Side-chain swaps in a nanobody against a DUF488 domain-containing protein

The starting design is a nanobody of 122 residues, modelled against a mostly helical face of a DUF488 domain-containing protein. All structures and binding changes described here are computed, and none has been checked by experiment.

Target: MGIRIVRLGSERSPDEGPRIGTVRRPPRGVPRTEFARQNWYDLWYPNLAPSVETMKLGQQAGDAAKWQIFAKRFLAEMRQPDAARTIALLATLSHHANFSLGCYCQDESRCHRSILRTLLKDCQASILS

Starting nanobody: QVQLQESGGGLVQAGGSLRLSCAASGTISRIYIMGWYRQAPGKEREFVATILAGGPRNYADSVKGRFTISRDNAKNTVYLQMNSLKPEDTAVYYCAVYAPSRSNPYRLTDYWGQGTQVTVSS

A model of the two together, with the target as the first chain:
């Protein structure tokens, strides 16, 4: 049982479970009824996505220093009670269910899902990939 | 209160190596990021390298391939192995950690060390 950290739109793993979109915006040009079928997500959960202001920093994070600023701001946002409690909840559930978290970016190392991976590990989550 | 103590700086010839250490002590809660910044005379402080609690590392382009950051979570200590040093690396190196504020544990803030001088002679 465990969590997969995925790119939204990618092919599903056989036992992936529900795919949770930790994104602020839905996929462009896709009807809501197609989100699950086209492998975007089964559940929209923007509360684990960067704020609009923090997303601007991530969009401009072409170098390591700008990425570091984005990472710090996103970490601060994820320390707020609702986000932190959700992360702890997901970490606990990961020992009893399969599910995935994802965002749109190609490169996980420069995407907020890499930070979510770190926070889930801190909470002793079972992480499959 | 988090207190940071850097060590390992000094004078070294170009091409040489140094290993910096920084121990965090005091009332220590969860430390999310540990890292190194540097400031040369007359210049602004610049990012060198950071390491997240889970292990991901991030390096400035100017040091990538030459510097290696690591951390020992049990000792709350971060290290910077600096190889192939150049005169351009001459600076005061500051340790920094990003951790919960004392006044509000849901707010993160930077804590800074006093700095250690690294001088690379040609």
């Amino acid at each position: 049982m465990g969590i997969r950290i995925v790119r939204l739109g990618s092919e599903r793993s056989p036992d992936e479970g529900p795919r949770i979109g930790t994104v602020r915006r839905p996929p462009r040009g896709v009807p809501r009824t197609e989100f699950a079928r086209q492998n975007w997500y089964d559940l929209w959960y923007p509360n684990l996505a960067p704020s609009v202001e923090t997303m601007k920093l991530g969009q401009q994070a072409g170098d390591a220093a700008k990425w570091q600023i984005f990472a710090k701001r996103f970490l601060a946002e994820m320390r707020q009670p609702d986000a932190a409690r959700t992360i702890a909840l997901l970490a606990t559930l990961s020992h009893h269910a399969n599910f995935s978290l994802g965002c749109y970016c190609q490169d996980e190392s420069r995407c907020h899902r890499s930070i979510l991976r770190t926070l889930l590990k801190d909470c002793q989550a079972s992480i499959l990939s | 209160q988090v207190q940071l103590q850097e060590s390992g700086g000094g004078l070294v010839q170009a091409g040489g190596s140094l290993r910096l250490s920084c121990a965090a002590s005091g009332t220590i809660s969860r430390i999310y990021i540990m890292g190194w910044y540097r400031q040369a005379p007359g210049k602004e402080r610049e990012f060198v390298a950071t390491i997240l609690a889970g292990g991901p590392r991030n390096y400035a382009d100017s040091v990538k391939g030459r510097f290696t950051i690591s951390r020992d979570n049990a000792k709350n200590t971060v290290y910077l192995q600096m190889n192939s040093l150049k005169p351009e690396d001459t600076a005061v190196y500051y340790c920094a950690v990003y951790a919960p504020s004392r006044s509000n544990p849901y707010r993160l803030t930077d804590y800074w060390g006093q700095g250690t001088q690294v001088t690379v002679s040609s």

Numbering runs sequentially along each chain and follows no antibody scheme. In CDR1, R30 forms a salt bridge with target D122, while Y32 and I33 cover target L75. Framework F47 and CDR2 residues T50 and N58 gather around target A64 and Q68. In CDR3, Y98 and D110 hold target K72.

The first variant is L108I, at a CDR3 leucine lying against target L75, A76 and R79. Predicted affinity falls. Isoleucine keeps L75 and R79 but misses A76, and its branch near the backbone may fit less well here.

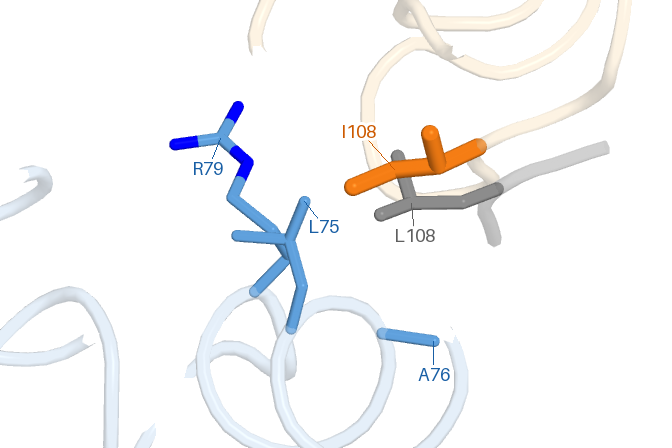
L108I beside target L75, A76 and R79, with the old side chain gray, the new one orange and target residues blue. Only one of the repeated predictions is pictured each time, with dashes for its possible hydrogen bonds; some don't hold up in repeat predictions, and the text doesn't count them.

Next comes L52F/G54P/Y98E/Y106F. In CDR2, L52 and G54 graze target T118. Y98 hydrogen-bonds to the target K72 backbone, and Y106 rests on target R79 and P81. Computed binding goes down sharply. No reliable arrangement of the complex emerges, so no single swap can be blamed.

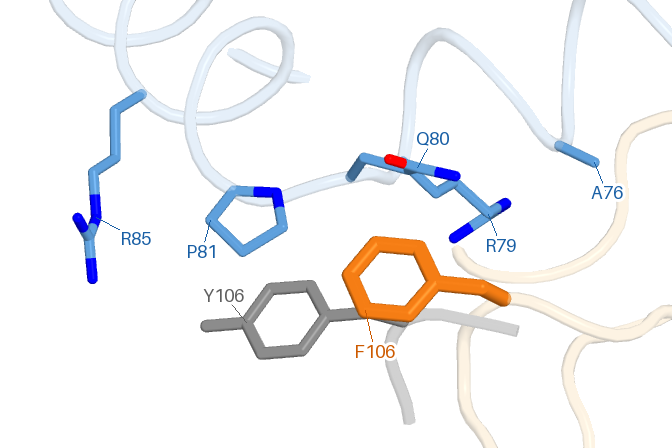
Y106F near target R79, Q80 and P81.

Y98K/L108P replaces two CDR3 residues that both touch target L75. The calculation strongly disfavors it and cannot place the nanobody with certainty. Lysine may be repelled by target K72, and proline may distort the loop.

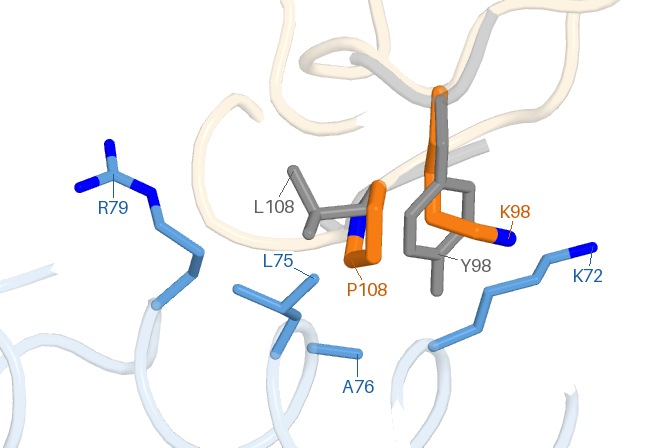
Y98K and L108P, laid onto the earlier pose, by target K72, L75 and R79.

L52Q/G54A/P56T/R57T rewrites a stretch of CDR2 that only brushes target I115 and T118. Predicted affinity rises, and this becomes the running best. Q52 hydrogen-bonds to target S114 and T118. A54 meets target R117 and T118, bonding to the latter through its backbone, while T56 settles against target S109 and S114 and T57 stays peripheral. Pairing polar groups with the target's hydroxyls probably helps, though the swaps share the credit.

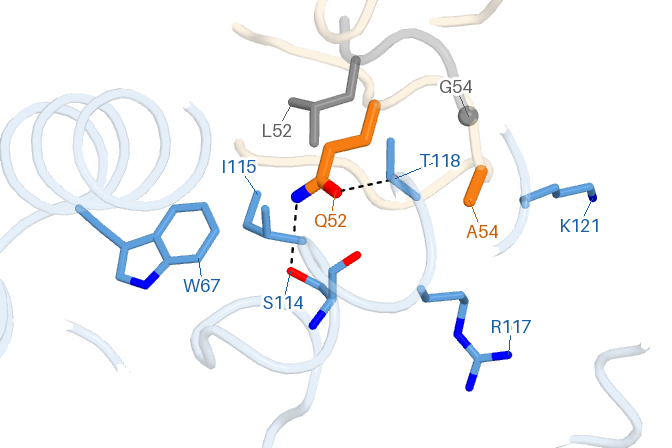
L52Q and G54A by target S114, R117 and T118.

In I31L/A53L, the old CDR1 isoleucine has no lasting contact and the CDR2 alanine just reaches target T118. The variant outperforms the running best in silico and replaces it. L53 lies against target T118 and D122, and A54 gains target K121. L31 remains out of contact, so the larger side chain at 53 is the likelier contributor, although it is not tried alone.

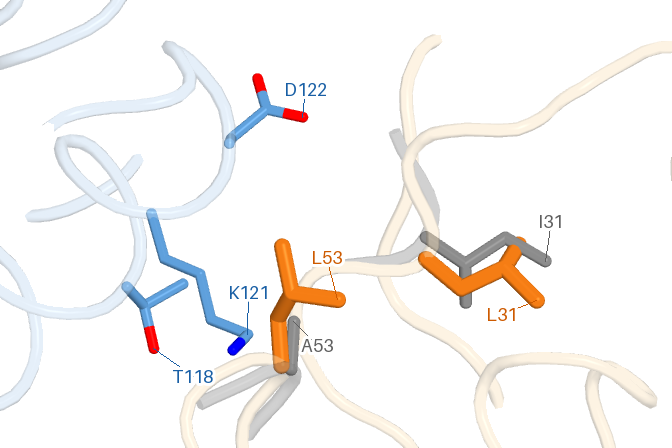
I31L and A53L, with target T118, K121 and D122.

I33L changes the shape of a CDR1 side chain resting on target L75. It is expected to enhance affinity and is carried forward. Leucine touches the same residue, and L108 even loses target A76, so the contacts do not explain the gain. Leucine may simply fit more comfortably.

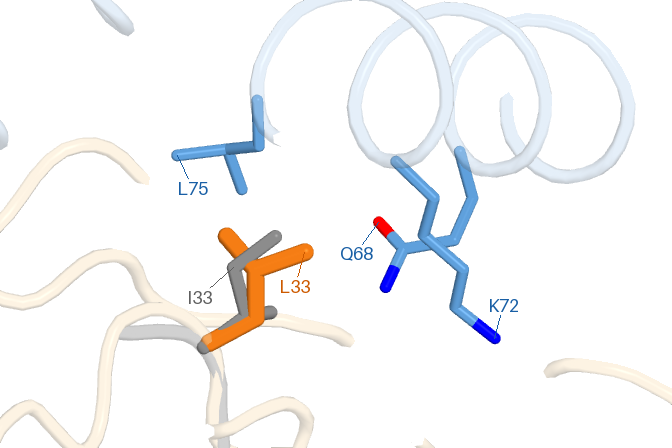
I33L beside target Q68, K72 and L75.

Q52M/P100D replaces the glutamine bonded to target S114 and T118, along with a CDR3 proline that skims target R79. Predicted affinity falls steeply. D100 makes a salt bridge with R79, but M52 offers only nonpolar contact with target I115 and T118, and Y32 loses its hold on target D122. The lost hydrogen bonds may outweigh the new charge pair.

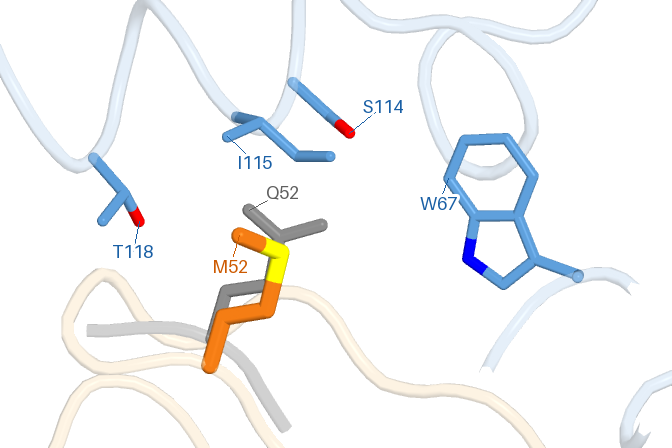
Q52M by target S114, I115 and T118.

L33I/Q52L/A54G/S101T restores three starting residues, at positions facing target L75 and the helix bearing S114 and T118, and alters a CDR3 serine with no stable contact. It underperforms in silico. L52 touches the helix without hydrogen bonds, G54 has only a backbone bond to target K121, and L53 leaves T118. Undoing earlier gains is the likely cause.

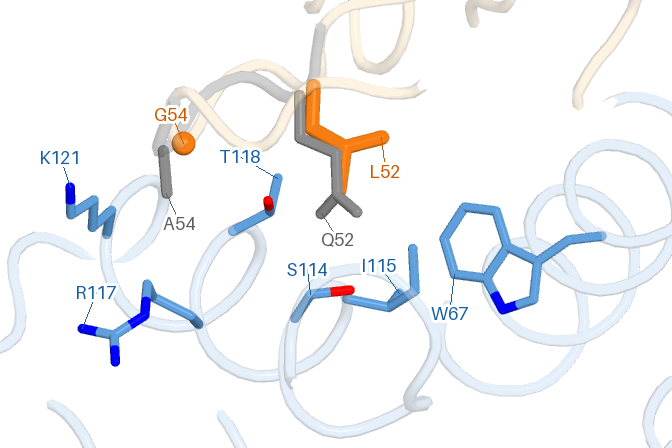
Q52L and A54G near target S114, T118 and K121.

Next is Y32R/P105A. Y32 spans target L75, T118 and L119 and hydrogen-bonds to target R79 and D122, while the backbone of CDR3 residue P105 also bonds to R79. Computed binding drops markedly, with no dependable model of the complex. Trading a broad ring for a positive charge beside R79 is a plausible cause, but the proline swap may contribute.

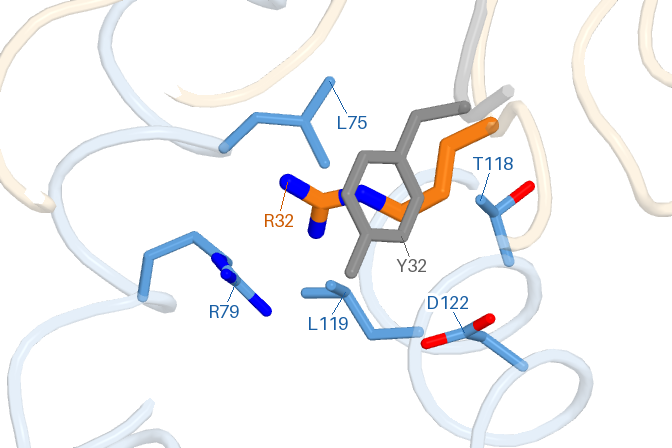
Y32R, laid onto the earlier pose, among target L75, R79, L119 and D122.

Y98I changes only the tyrosine that touches target K72 and L75 and bonds to the K72 backbone. The calculation strongly disfavors it. Isoleucine still contacts K72 but loses both L75 and the hydrogen bond. Tyrosine's reach and hydroxyl appear to matter, which also fits the glutamate and lysine variants.

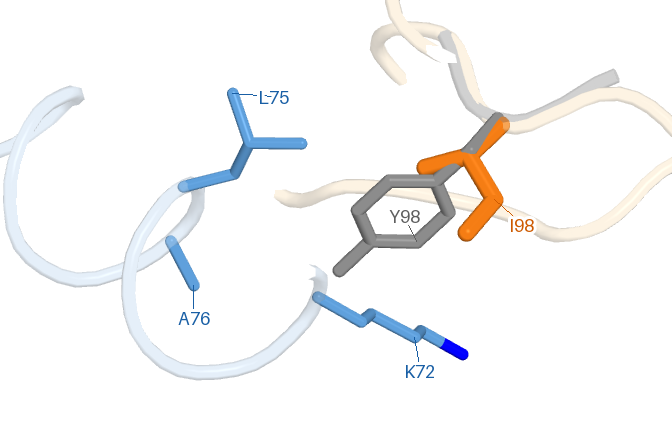
Y98I beside target K72, L75 and A76.

L33N/N58A alters the leucine on target L75 and a CDR2 asparagine that now lies against target W67 and hydrogen-bonds to target S109 and R110. Predicted affinity falls a long way, and the binding mode becomes uncertain. Either a polar group against L75 or the loss of the asparagine's bonds could be responsible.

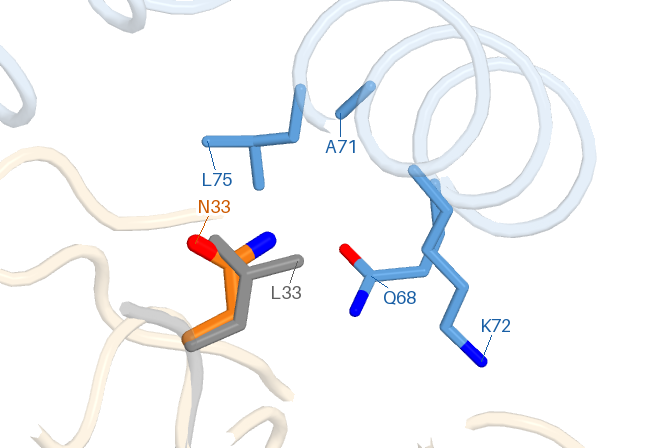
L33N, laid onto the earlier pose, near target K72 and L75.

R30L removes an arginine that pairs with target D122 but also sits near the positive charge of target R79. This is expected to reduce affinity greatly. The nanobody settles in a different position, with L30 against target Q68. The salt bridge seems to anchor the original orientation, and to be worth the nearby repulsion.

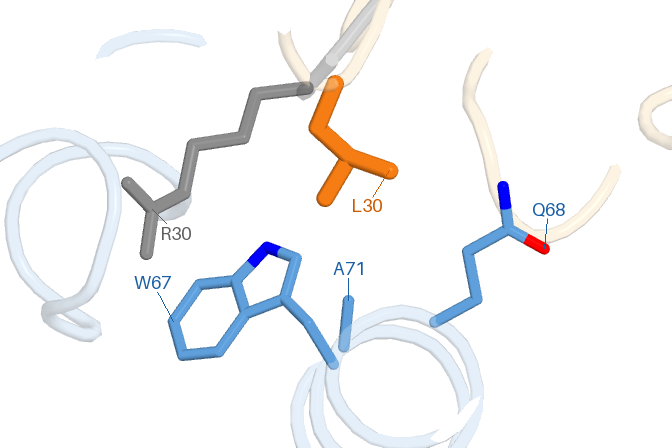
R30L near target W67, Q68 and A71, with the old binder laid onto the new pose.

Q52L/A54G/T56G/R102P changes three CDR2 residues that line the target from S109 to K121, plus a CDR3 arginine without a steady partner. Computed binding goes down. L52 and G54 make only glancing contact, G56 and P102 have no lasting partners, and Y32 loses target D122. Framework Y37 gains a bond to target Q68, apparently too little to offset the looser CDR2.

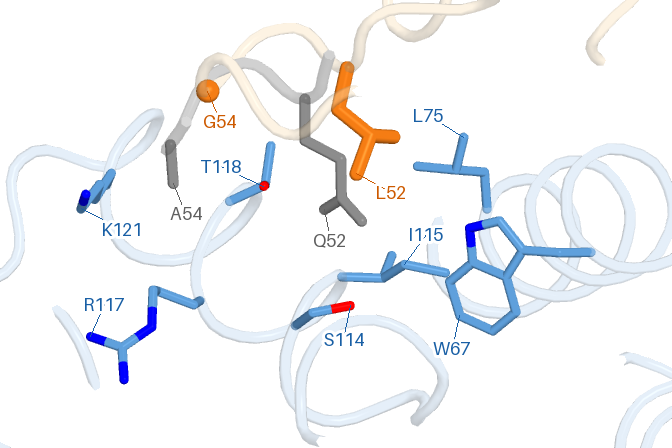
Q52L and A54G by target S114, I115 and T118.

L33Q/Q52T/A54Q/L108F changes both leucines on target L75 and two CDR2 residues bonded to target T118. It underperforms badly in silico, and no trustworthy placement is found. Added bulk at 54 or 108, polarity at 33 and shorter reach at 52 are all possible reasons.

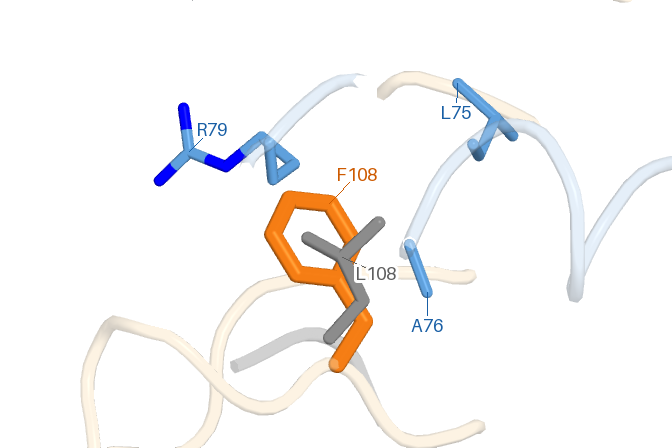
L108F, laid onto the earlier pose, by target L75, A76 and R79.

Q52V replaces just the glutamine bonded to target S114 and T118. Predicted affinity falls sharply. Valine is short and nonpolar, and it merely grazes target I115 and T118. With no other swap involved, this is the clearest sign that glutamine's length and hydrogen bonds matter here.

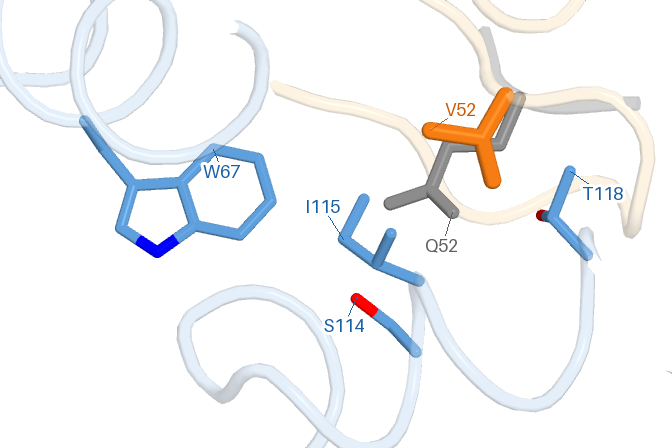
Q52V beside target S114, I115 and T118.

The overall best carries I31L/I33L/L52Q/A53L/G54A/P56T/R57T. Its interface is modelled with confidence, and its predicted affinity is far above that of the starting design.

Final nanobody: QVQLQESGGGLVQAGGSLRLSCAASGTISRLYLMGWYRQAPGKEREFVATIQLAGTTNYADSVKGRFTISRDNAKNTVYLQMNSLKPEDTAVYYCAVYAPSRSNPYRLTDYWGQGTQVTVSS

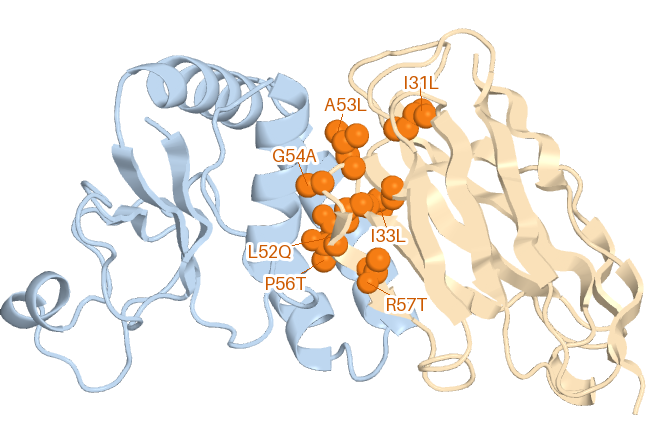
The final complex, with the target pale blue, the nanobody pale orange and side chains that differ from the start as orange spheres.

Against this target, the predictions favor a nonpolar center with polar anchors around it. Target L75 is best covered by leucines at binder positions 33 and 108 and tyrosines at 32 and 98, whose hydroxyls can also form hydrogen bonds. Arginine at 30 pairs with target D122. D110 pairs with target K72, and F47 and T50 meet target Q68, though these three binder residues are never varied. Along the target's S114 to D122 stretch, the calculation prefers glutamine at 52. L53, A54, T56 and N58 complete the CDR2 contact, with support only from combined swaps.

The predictions argue against isoleucine at 33, 98 or 108, nonpolar replacements for Q52, and giving up the R30 salt bridge. Variants with a charge at 32 or 98, or a polar side chain at 33, also fare poorly, though each includes other swaps.